A tryptophan on a loop sits among the helices at the binding site of this target, a mycothiol-dependent maleylpyruvate isomerase metal-binding domain-containing protein from Actinomycetota. The starting design, a 94-residue minibinder, met that tryptophan with its first and fourth helices, the first of which made most of the interface. All structures and binding changes described here are a computational model's predictions, not experimental observations.

Target sequence: MSANTRNYVKAIYGFDAVVQRVEPSRWETPSPCEGWSALDVLAHNIGMCRMIAGIARGISASGAEHPVVLHPQHEWADARDDVLEALDYPEALQVEVGTPWGRLEVDRFVGIVVVDPLLHTFDLAEASGQLVILDEDLASAGYKQLEKAGDMIRGERFGPAVPVASDASVTDKLIAIAGRTAT

Starting binder sequence: DFEVLTFLFFLVMYDYAFSKVRKEGKISADEFLDEARRAAEDMKKKLGFADEFMENVNRLIEEYRRKYGILTRDTALDFLFKVQELAEEAHAKQ

The first step, mutating the binder's leucine 11 to phenylalanine, brought a predicted loss of binding. The leucine, in helix 1, had only grazed the target's Asp116 and Phe158. The phenylalanine could not be placed reliably, so its contacts offered no explanation.

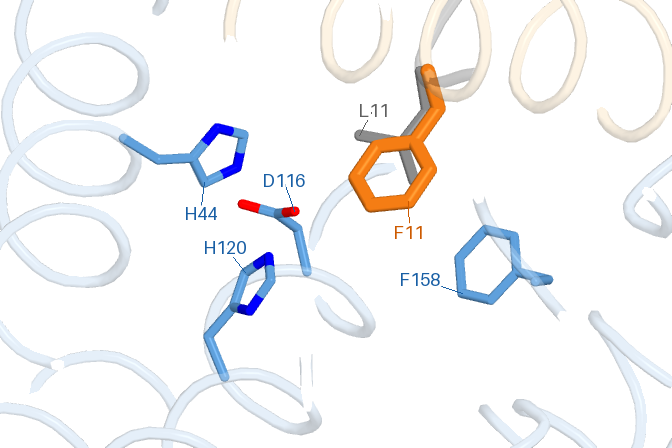
Leucine 11 (gray) to phenylalanine (orange), with the target's His44, Asp116, His120 and Phe158 in blue. Dashes in these pictures mark polar contacts in a single prediction; the text follows the consensus of the predictions, so the two can differ.

The modelled effect of phenylalanine 7 to valine, also in helix 1, was strongly positive. The ring had rested against the target's Trp101, the loop tryptophan, along with Ile112 and Val113. Valine kept the first two and traded Val113 for Phe109. The binder's Leu8, Phe9 and Leu11 gained contacts, although its Thr6 let go of the target's Trp101. A smaller hydrophobic side chain may have let the helix settle better. This became the best design so far.

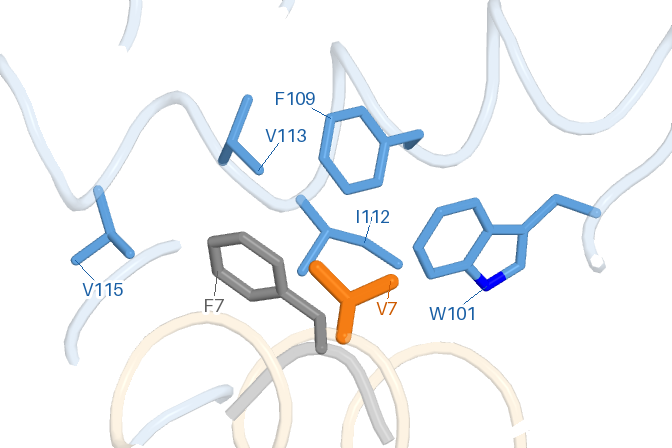
Phenylalanine 7 to valine, with the target's Trp101, Phe109, Ile112 and Val113.

Glutamate 88 to isoleucine, in helix 4, probably impaired binding, according to the model. The glutamate now only brushed the target's Trp101, and isoleucine added just a faint touch on Arg103. A greasy side chain with so little to bury itself against was presumably a poor fit, and glutamate stayed.

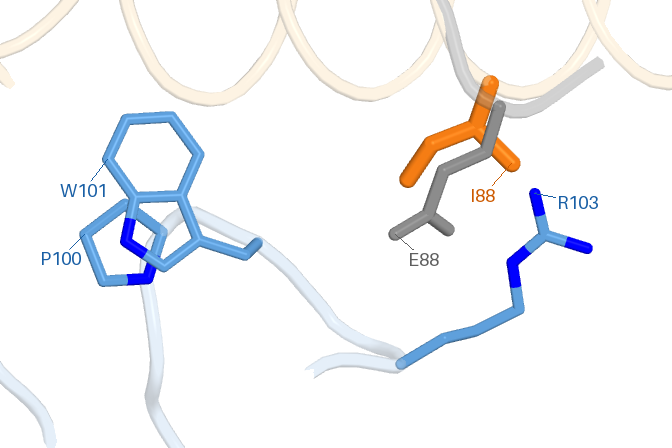
Glutamate 88 to isoleucine, with the target's Pro100, Trp101 and Arg103.

From what the model said, glutamate 88 to lysine likely had no effect on binding. Lysine made a hydrogen bond to the backbone of the target's Pro100 and a salt bridge with Glu105, while the binder's Met43 lost the target's Met152. Exposed polar contacts often earn little because they compete with water, which may be why these brought no benefit. The mutation was not kept.

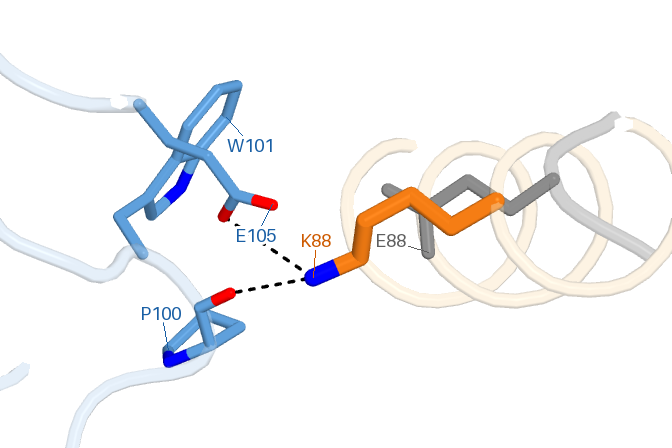
Glutamate 88 to lysine, with the target's Pro100, Trp101 and Glu105.

The predicted outcome of leucine 11 to lysine was a large loss of binding. In the best design so far, the leucine lay against the target's Met48 and Val113. Lysine kept Met48 and formed a salt bridge with Asp116, but the binder's Leu8 came away from the target's Gln145 and Leu146. Putting a charge among hydrophobic neighbors may have cost more than the salt bridge returned, and leucine remained.

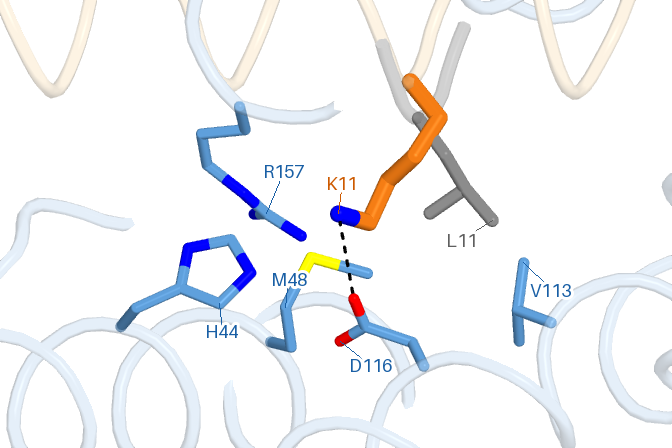
Leucine 11 to lysine, with the target's Met48, Val113 and Asp116.

Leucine 5 to tyrosine, early in helix 1, had a negative effect on computed binding and was dropped. Both side chains touched the target's Ala149 and Met152, and tyrosine added a hydrogen bond to the backbone of Lys148. However, the binder's Asp1 lost its salt bridge to that lysine, and its Phe9 lost the methionine, suggesting that the larger ring disturbed its surroundings.

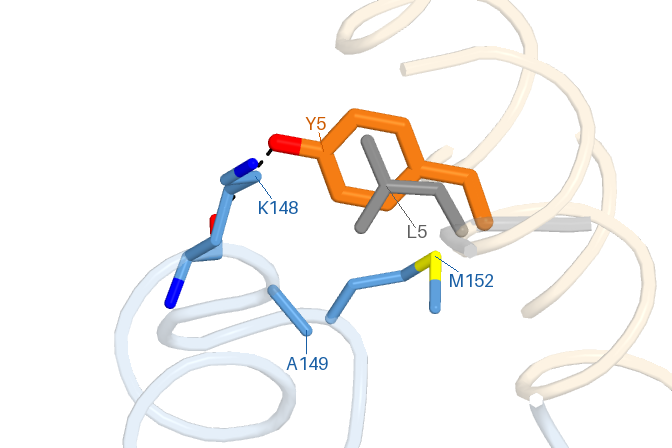
Leucine 5 to tyrosine, with the target's Lys148, Ala149 and Met152.

Glutamate 88 to arginine probably made no difference to modelled binding, so glutamate stayed again. Like lysine, arginine hydrogen-bonded to the backbone of the target's Pro100, while the binder's Tyr16 and Lys20 lost the target's Glu156. Position 88 seemed to accept a long polar side chain of either charge.

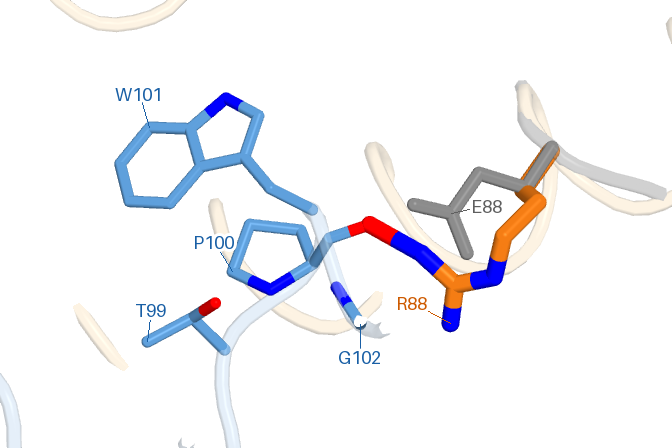
Glutamate 88 to arginine, with the target's Thr99, Pro100, Trp101 and Gly102.

By the model's account, phenylalanine 81 to alanine likely diminished binding. From helix 4, the ring had reached the target's Ala61, Pro100 and Trp101, whereas alanine held no lasting contact. Aromatic rings sit well against proline and tryptophan, and gains elsewhere apparently could not replace that packing. Phenylalanine was retained.

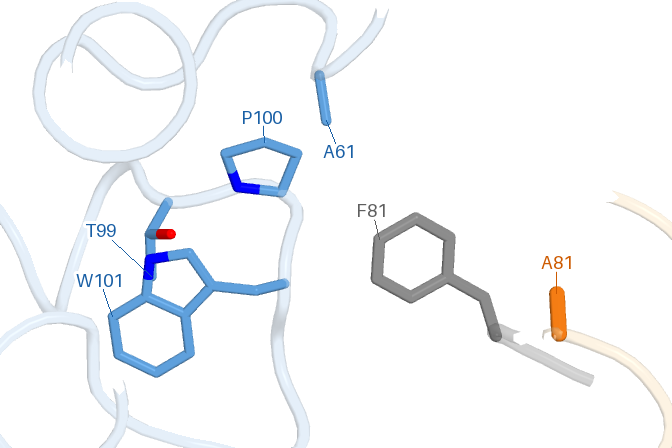
Phenylalanine 81 to alanine, with the target's Ala61, Thr99, Pro100 and Trp101.

Tyrosine 16 to lysine, in helix 1, produced a large predicted loss of binding and was discarded. Tyrosine had leaned on Glu156 in a target loop, but lysine only skimmed Arg154, Gly155 and Glu156. The binder's Leu8, Phe10 and Tyr14 each lost a contact too. The broad ring may have steadied the helix in a way a flexible chain could not, even one charged to attract the glutamate.

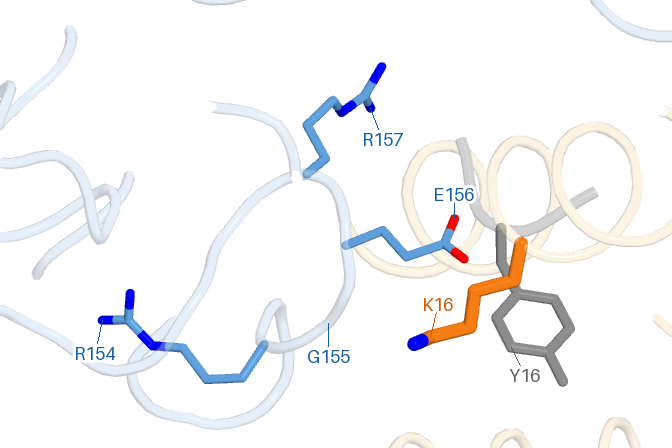
Tyrosine 16 to lysine, with the target's Arg154, Gly155, Glu156 and Arg157.

The effect of arginine 73 to methionine on predicted binding was positive. This helix 4 arginine had touched and hydrogen-bonded to the target's His66, while methionine made only glancing contact with Ala64 and Glu65. The binder's Leu11 also lost the target's Met48, so the contacts did not explain the gain. Methionine joined Val7 in the best design so far.

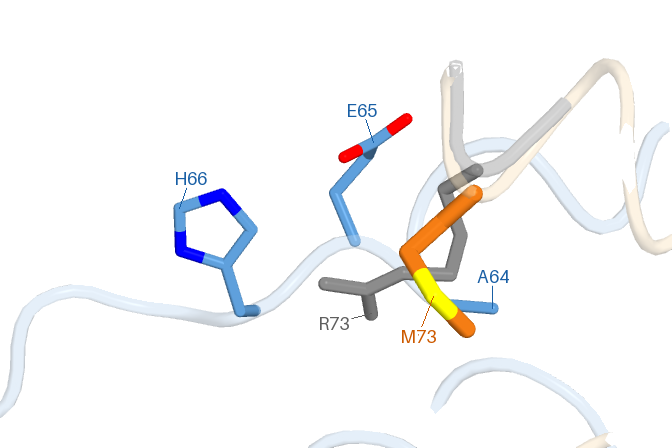
Arginine 73 to methionine, with the target's Ala64, Glu65 and His66.

Tyrosine 14 to leucine probably weakened binding in the model, and was not carried forward. Midway along helix 1, tyrosine had nestled against the target's His44 and Met48, whereas leucine reached only Met51. Hydrophobicity alone appeared insufficient, perhaps because this patch favored the reach and flat face of a ring.

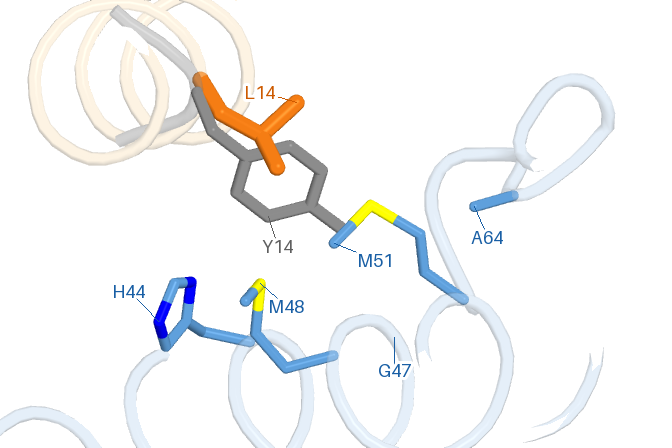
Tyrosine 14 to leucine, with the target's His44, Met48 and Met51.

The model indicated that methionine 43 to leucine, in helix 2, likely enhanced binding. Contact with the target's Met152 actually became lighter, while the binder's Leu11 regained the target's Met48 and a few other contacts fell away. The less flexible leucine may have helped the binder's own helices pack, though the interface gave no clear reason. The mutation was kept.

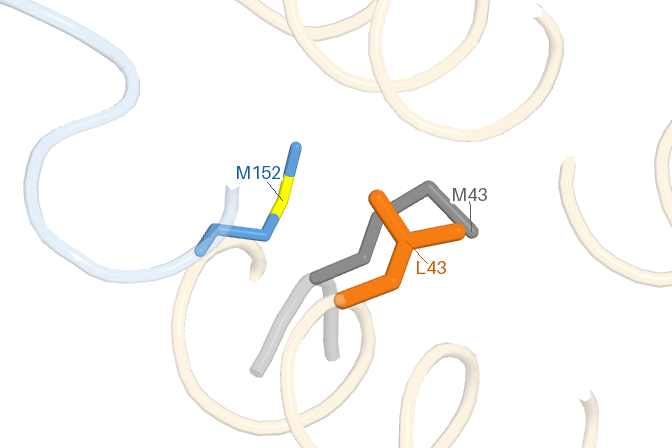
Methionine 43 to leucine, with the target's Met152.

The outcome of phenylalanine 10 to alanine was a computed gain in binding. This helix 1 ring had touched the target's Met51, Trp101 and Phe109, and alanine kept only Trp101. The binder's Tyr14 now reached that tryptophan as its Phe81 left it, and its Leu11 met the target's Asp116. As at position 7, trimming bulk may have let the neighbors fit better. This became the best design so far.

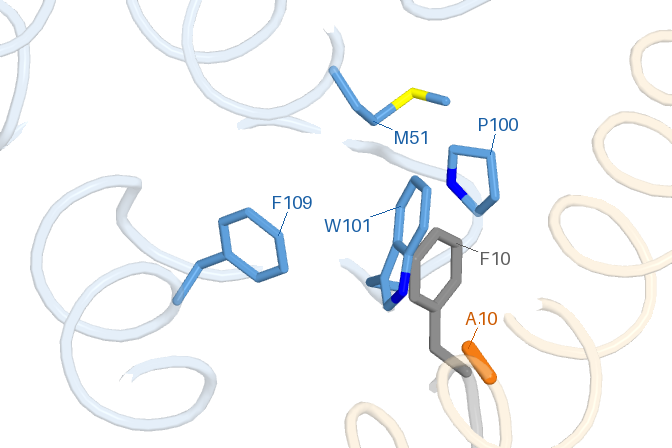
Phenylalanine 10 to alanine, with the target's Met51, Pro100, Trp101 and Phe109.

The predicted effect of tyrosine 14 to lysine was strongly negative. Tyrosine by now spanned the target's His44, Met48, Met51 and Trp101, of which lysine held only the last. The binder's Phe18 also slipped from the target's Ala43 and His44. A slender, charged chain was presumably a poor match for these methionines and rings, and tyrosine stayed.

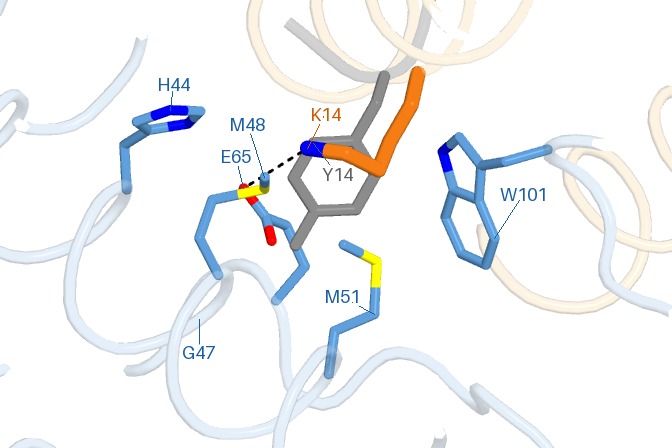
Tyrosine 14 to lysine, with the target's His44, Met48, Met51 and Trp101.

Glutamate 3 to lysine, at the start of helix 1, probably left predicted binding unchanged. Both residues lay against the target's Leu104, but lysine exchanged a salt bridge with Arg108 for a hydrogen bond to the backbone of Arg103. The trade seemed roughly even, and it was not adopted.

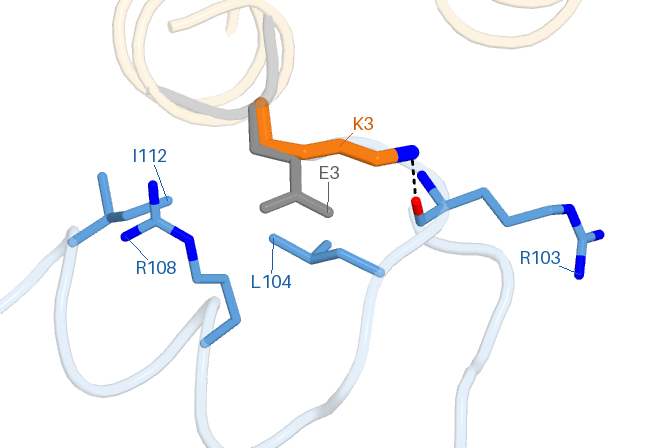
Glutamate 3 to lysine, with the target's Arg103, Leu104 and Arg108.

The best design overall carried Val7, Ala10, Leu43 and Met73, and its predicted binding ranked far above that of the start.

Final binder sequence: DFEVLTVLFALVMYDYAFSKVRKEGKISADEFLDEARRAAEDLKKKLGFADEFMENVNRLIEEYRRKYGILTMDTALDFLFKVQELAEEAHAKQ

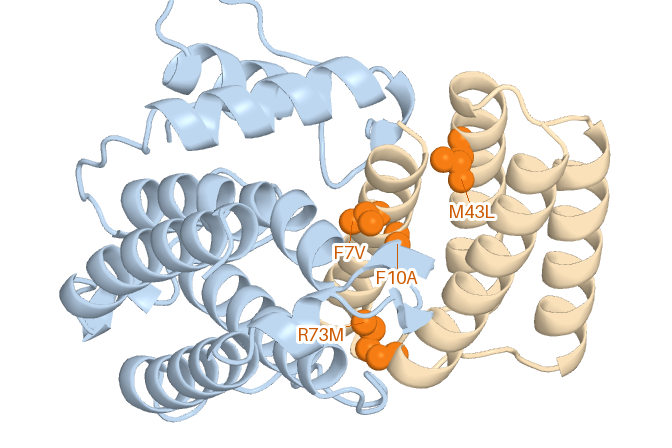
The final complex, with the target in pale blue, the binder in pale orange and the side chains that differ from the start as orange spheres.

Against this target, the predictions favored a first helix with small hydrophobic side chains at positions 7 and 10, facing the target's Trp101. They favored aromatic rings elsewhere: the binder's Tyr14 against the target's His44 and nearby methionines, its Tyr16 on the target's Glu156 loop, and its Phe81 on the target's Pro100. Leucine was preferred at binder positions 5, 11 and 43, and methionine at 73, the last two for unclear reasons.

The model tolerated charge reversal at binder positions 3 and 88. It disfavored lysine at 11, 14 and 16 most strongly, and also larger rings at 5 and 11, the loss of a ring at 14 or 81, and isoleucine at 88. Overall, side chains of the right size and shape appeared to do more for predicted binding than added hydrogen bonds or salt bridges.